A binder to this site on a bacterial DUF1905 domain-containing protein has a mixed surface to satisfy. Aromatic side chains lie among polar strand residues and charged loops, so covering the rings risks taking water from groups that then need new hydrogen-bond partners.

The target sequence was: MFEADLVRWPGESAWVFAPVPAEHAPERAGAFGRVPVTATVDGTRWATSVWRDKEAGWLLAVPKRIRAGKDHGDVVRVEVEVDPSRLGT

The starting design, a helical minibinder of 94 residues, was: DEEEDERALNRMLEKFARFAERVMREADRQGFSDGEKRELEDLLRRMMIAFENADSPEDPGFKKQLKKYRKRLGRILLRRGLREFYEELMELLQ

All structures were computer models, and the effects on binding were predicted from them rather than measured. Each mutant was made from the best binder so far, the template.

The first mutant combined A54L and D55E in the loop after binder helix 2. Ala54 had grazed target Pro63 and Arg65, while Asp55 lay against target Lys64 and Arg65 and hydrogen-bonded to their backbone. As a result of the pair, predicted affinity fell. Glu55 kept the aspartate's contacts and Leu54 still brushed Arg65, so the contacts offered little explanation.

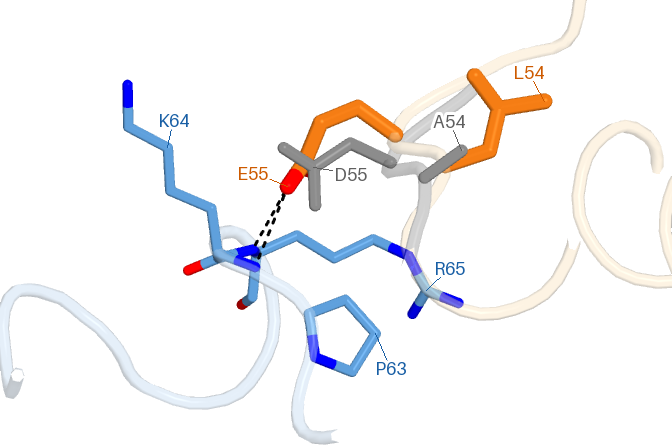
A54L and D55E near target Pro63, Lys64 and Arg65, with old side chains gray, new ones orange and target residues blue. Here and below, any dashes link polar atoms that lie close in one sampled model; some don't hold up in repeat predictions, and the text doesn't count them.

A54G was then paired with E14D in helix 1, where Glu14 had just reached target Arg86. The model marked this as probably a worse binder. Asp14 skimmed target Arg34, the Gly54 backbone hydrogen-bonded to target Arg65, and salt bridges appeared elsewhere. Glycine's flexibility or aspartate's poor helix propensity may have outweighed those gains.

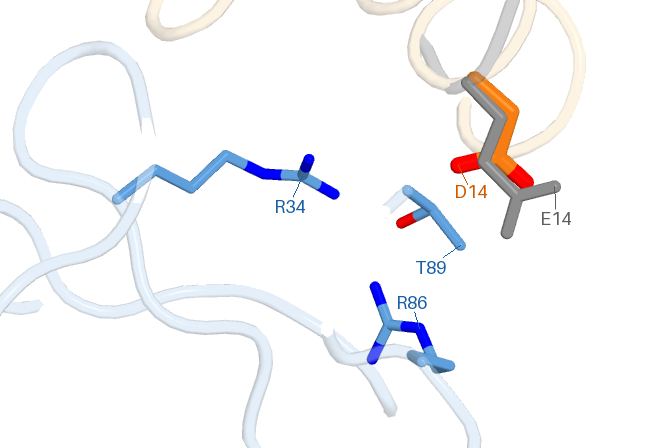
E14D beside target Arg34, Arg86 and Thr89.

I49S and D55L replaced the helix 2 isoleucine resting on target Trp15, Phe17 and Trp51, and the aspartate holding the target's Lys64 and Arg65. The mutant was expected to bind far less tightly. Ser49 reached only Trp15, Leu55 found no lasting partner, and the binder shifted on the target. Lost aromatic packing and lost hydrogen bonds could both have contributed.

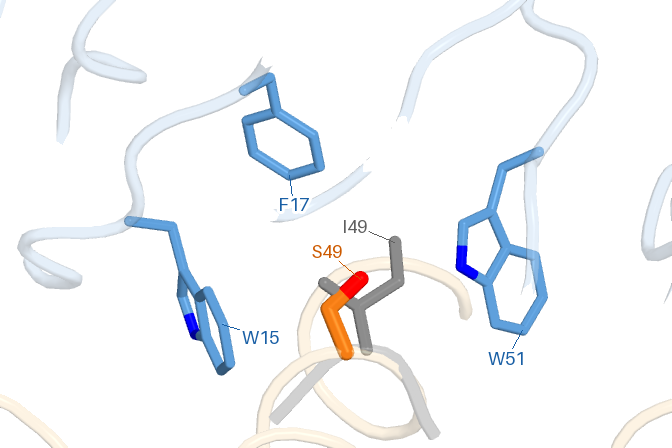
I49S with target Trp15, Phe17 and Trp51.

R45N and R46L changed neighbours on helix 2. Arg45 had lain against target Trp51 and hydrogen-bonded to the backbone of target Phe32 and Arg52, while Arg46 touched target Trp15. The prediction was a regression from the template. Leu46 still met Trp15, but Asn45 exchanged the arginine's contacts for a hydrogen bond to target Arg34, perhaps being too short to span the original site.

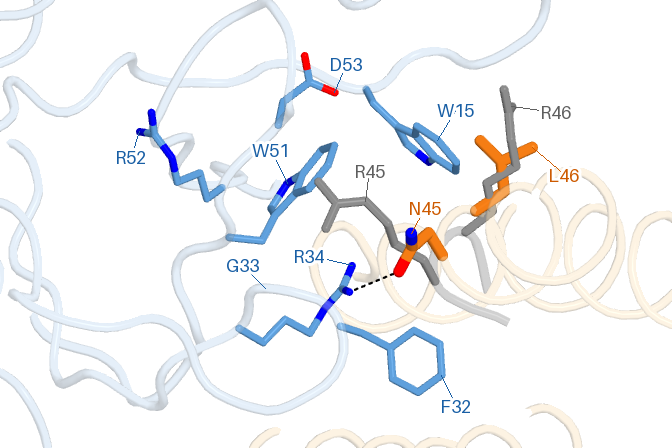
R45N and R46L among target Trp15, Phe32, Arg34, Trp51 and Arg52.

R45Q replaced the same backbone-binding arginine, together with Y69R in helix 3, where Tyr69 had hydrogen-bonded to target Glu12 and touched target Trp15. In the model, these left an about equally good binder. Gln45 preserved the arginine's contacts, suggesting that reach mattered more than charge. Arg69 stayed against Trp15 and formed a salt bridge with Glu12, while binder Gln65 lost hold of both.

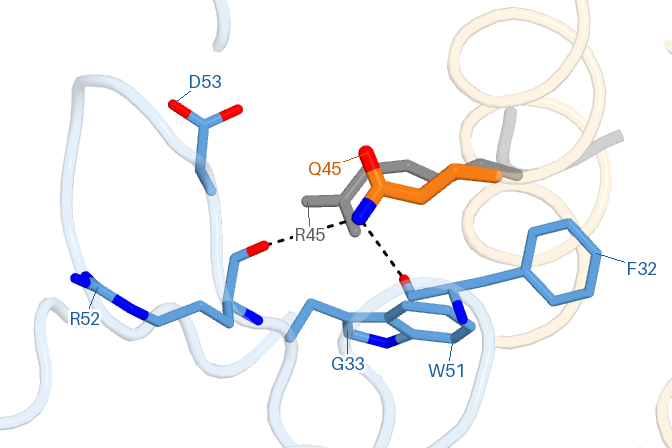
R45Q with target Phe32, Trp51 and Arg52.

N53M altered a helix 2 asparagine that had leaned on target Trp15. The substitution strengthened predicted binding, and this mutant became the template. Met53 kept Trp15 and extended to target Phe17 and Ala61. A flexible, nonpolar chain presumably filled this hydrophobic patch better, even though binder Asp55 let go of target Lys64.

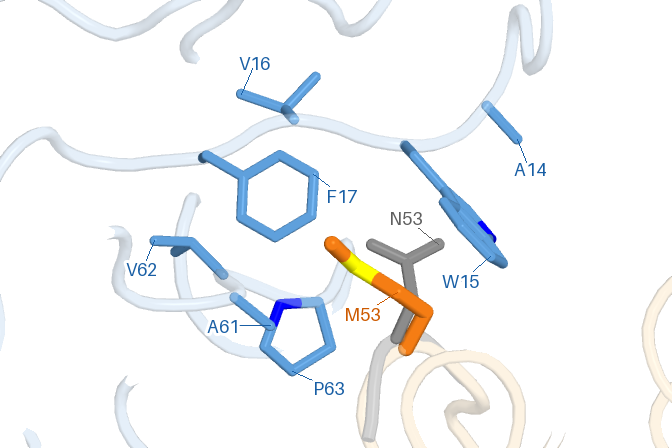
N53M among target Trp15, Phe17 and Ala61.

E6Q, in helix 1, removed the charge from a glutamate that touched the target's Trp46, hydrogen-bonded to its Ala47 backbone and paired with its Arg65. Computed affinity roughly held. Gln6 made only a hydrogen bond to Arg65, which suggested that the glutamate's contacts were worth little overall.

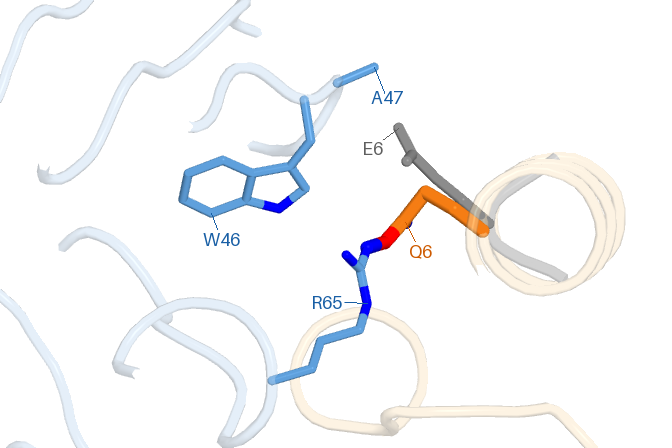
E6Q near target Trp46, Ala47 and Arg65.

Y69L took away the binder hydroxyl that had hydrogen-bonded to target Glu12. This was modelled as probably a neutral change. Leu69 had no persistent contact with the target, so the bond seemed dispensable, perhaps because water could replace it.

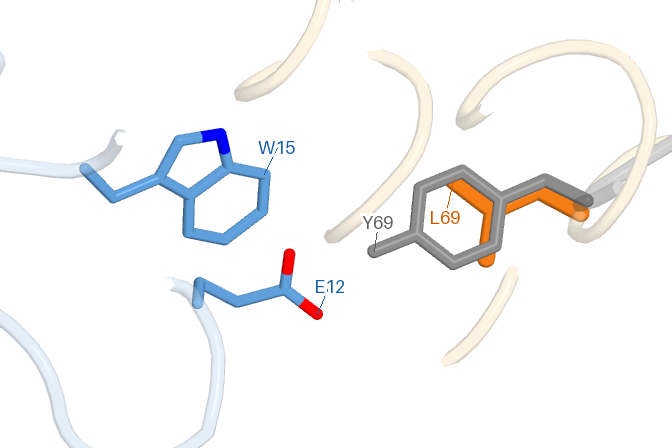
Y69L with target Glu12 and Trp15.

R46K exchanged the binder arginine lying on target Trp15 for another cation. The mutant was predicted to bind about as tightly as the template. Lys46 rested on the same ring, so the guanidinium group was apparently unnecessary.

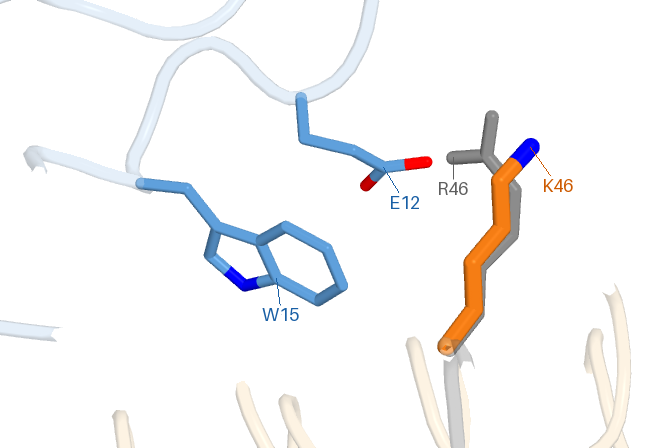
R46K beside target Glu12 and Trp15.

R46I put a branched hydrocarbon at that same contact with target Trp15. The calculation showed essentially no change from the template. Ile46 and binder Ala50 both touched the ring, and binder Lys68 paired with target Glu12, while binder Arg45 lost its bond to target Arg52. Position 46 did not seem to need a charge.

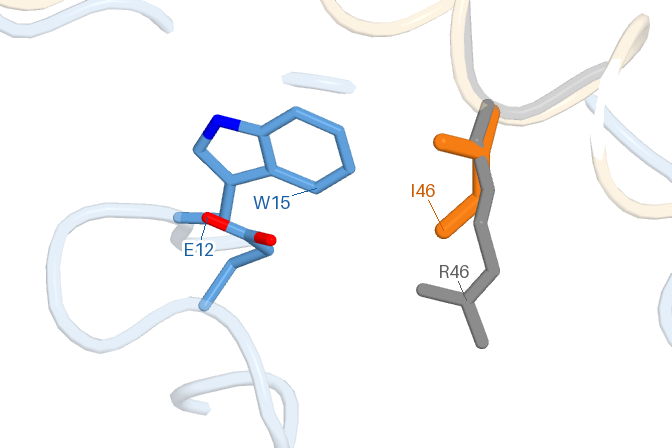
R46I beside target Glu12 and Trp15.

E21Q and E52D came together. Glu21, in helix 1, had touched target Ala31. Glu52, in helix 2, had pressed against and hydrogen-bonded to the target's strand residues Thr48, Ser49 and Trp51. The pair gave a stronger predicted binder, which became the template. Gln21 still touched Ala31, and Asp52 kept the hydrogen bonds without the close packing. Binder Asn10 and Asp55 gained bonds to the backbone of target Ala47 and Lys64, respectively. The shorter acid may have let the binder settle better, although neither substitution was tested alone.

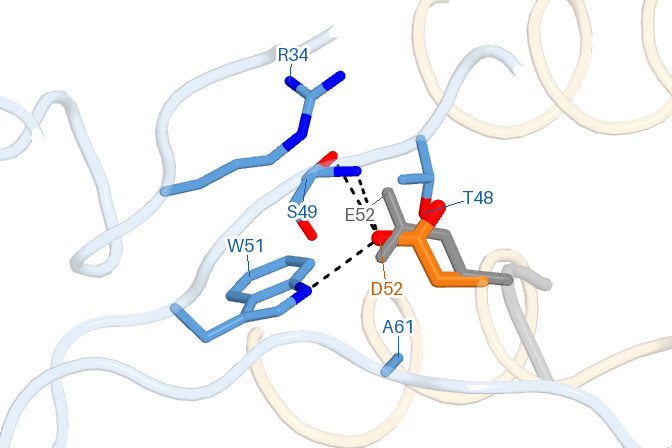
E52D with target Thr48, Ser49 and Trp51.

R46K recurred on this template, where Arg46 still lay on target Trp15. It left modelled binding essentially unchanged. Lysine again kept the contact, probably through the aliphatic stem it shares with arginine.

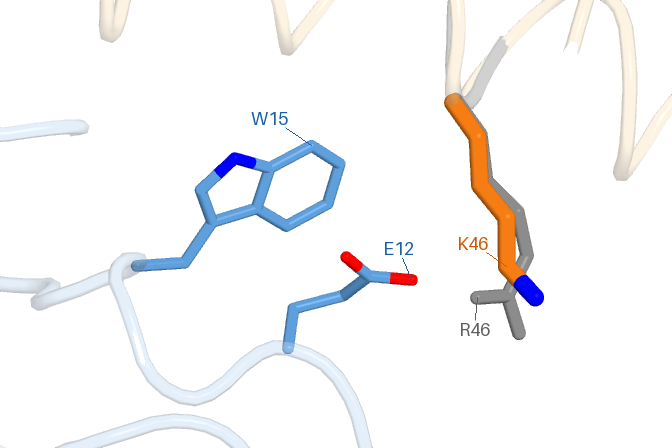
R46K near target Glu12 and Trp15.

E41Y replaced a helix 2 glutamate abutting target Phe32. With this substitution, expected affinity stayed about level. Tyr41 also met Phe32, while binder Gln65 lost its hydrogen bond to target Trp15. Other binder residues already surrounded Phe32, so another ring may have had little to add.

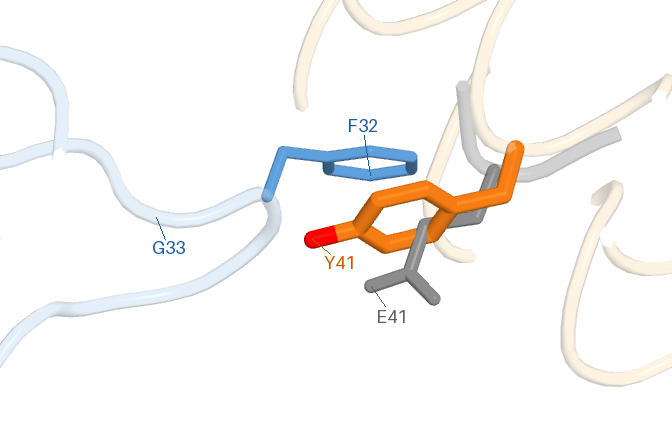
E41Y beside target Phe32 and Gly33.

N10R changed the helix 1 asparagine bonded to the backbone of target Ala47. By prediction, it was probably neutral. Arg10 lay instead against target Arg86, where new packing may have offset both the lost bond and the closeness of like charges.

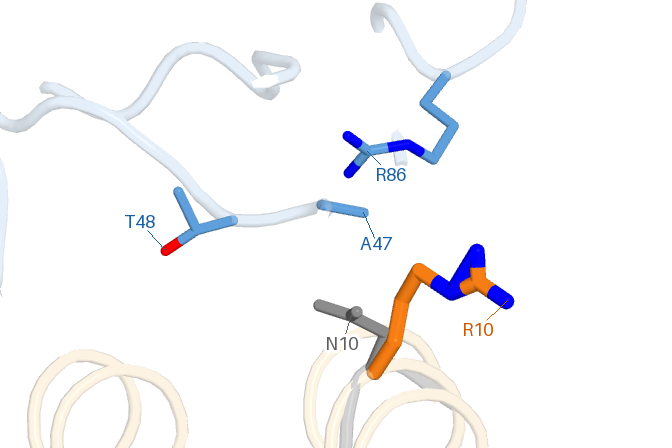
N10R with target Ala47, Thr48 and Arg86.

E41Y and R45Q were then combined, replacing the glutamate beside target Phe32 and the arginine spanning target Phe32, Trp51 and Arg52. The binder was expected to hold the target about as tightly as before. Tyr41 added a hydrogen bond to the target's Gly33 backbone. Gln45 touched Phe32 and Trp51 and kept the backbone bond to Phe32 but not to Arg52, plausibly an even trade.

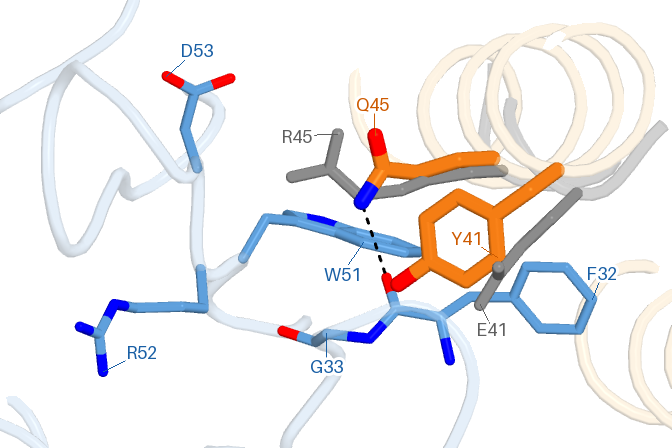
E41Y and R45Q among target Phe32, Gly33, Trp51 and Arg52.

E6R reversed the charge of a binder residue that now touched target Trp46 and Ala47 and bonded to the latter's backbone. The computed result was no real change from the template. Arg6 retained only Trp46, while binder Glu2 formed a salt bridge with target Arg65, possibly compensating.

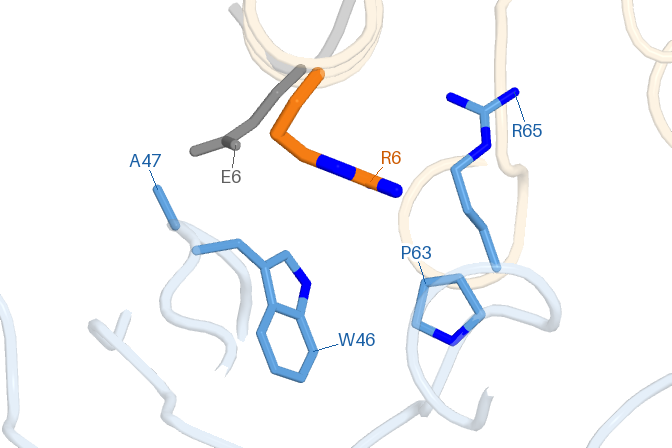
E6R near target Trp46, Ala47 and Arg65.

E14D accompanied L44Y. In this template Glu14 formed a salt bridge with target Arg34, and Leu44, in helix 2, sat against target Phe32. The substitutions left a weaker binder in the prediction. Asp14 kept the bridge and touched target Thr89, and Tyr44 still met Phe32, but binder Arg45, Arg46 and Gln65 lost contacts with the target's tryptophans. The bulkier ring may have disturbed the packing, or aspartate may have weakened helix 1.

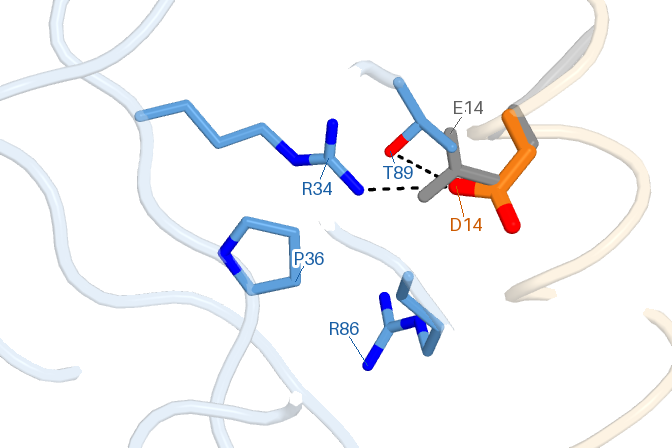
E14D with target Arg34, Arg86 and Thr89.

M53Y and D55K replaced the methionine covering target Trp15, Phe17 and Ala61 and the aspartate bonded to target Lys64 and Arg65. Together they greatly weakened predicted binding. Tyr53 kept Trp15 but traded the rest for target Val62, Pro63 and a hydrogen bond to target Arg67. Lys55 merely rested on Arg65. The rigid ring probably fitted the patch poorly, and a lysine side chain cannot accept hydrogen bonds as a carboxylate does.

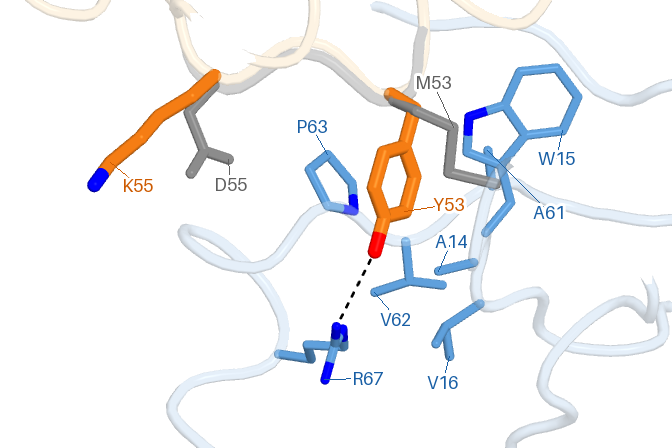
M53Y and D55K among target Trp15, Ala61, Val62, Pro63 and Arg67.

R46V and Q65I changed binder residues that both touched target Trp15, with Gln65, in helix 3, also hydrogen-bonding to it. Modelled affinity was roughly maintained. Val46, Ile65 and binder Ala50 all lay against the ring, and Ile65 also reached target Glu12. Nonpolar contact seemed an adequate substitute for the hydrogen bond.

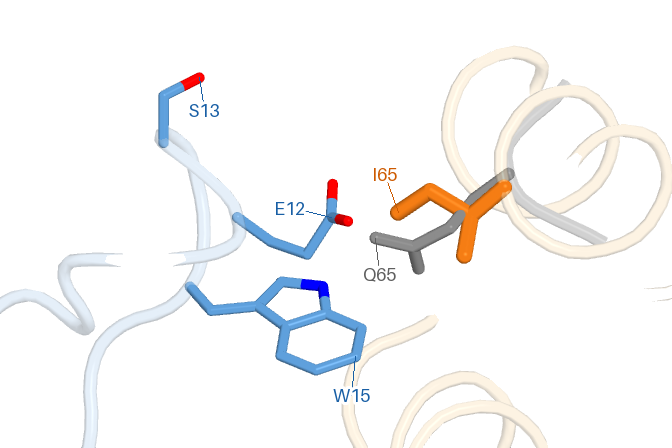
Q65I with target Glu12, Ser13 and Trp15.

The best design overall carried E21Q, E52D and N53M. It was predicted to bind far better than the starting design, and its interface was modelled with confidence.

Its sequence was: DEEEDERALNRMLEKFARFAQRVMREADRQGFSDGEKRELEDLLRRMMIAFDMADSPEDPGFKKQLKKYRKRLGRILLRRGLREFYEELMELLQ

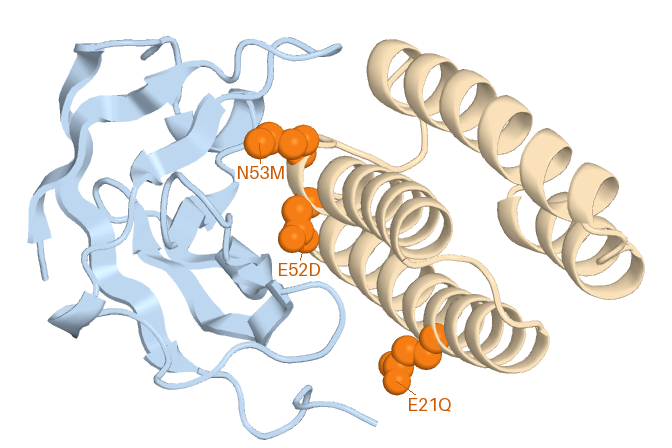
The whole final complex, with the target pale blue, the binder pale orange and the E21Q, E52D and N53M side chains as orange spheres.

The predictions favored an interface carried mainly by binder helix 2, with aliphatic side chains over the target's rings. Binder Ile49 and Met53 covered target Trp15 and Phe17, Met48 and Ile49 met target Trp51, and binder Ala20, Met24, Leu44 and Met48 surrounded target Phe32. Beside that core, the models favored short acids at binder positions 52 and 55, accepting hydrogen bonds around target Ser49 and from the backbone of target Lys64 and Arg65. The support for Asp52 came only in company with Gln21. Binder position 45 suited a donor long enough to reach the target backbone, either arginine or glutamine.

Binder positions 6, 10, 41, 46, 65 and 69 tolerated the substitutions tried without predicted gain. The changes to avoid were all seen in pairs, so individual blame remained uncertain: a small polar residue at 49, asparagine at 45, tyrosine at 44 or 53, aspartate at 14, and replacement of binder Ala54 or Asp55.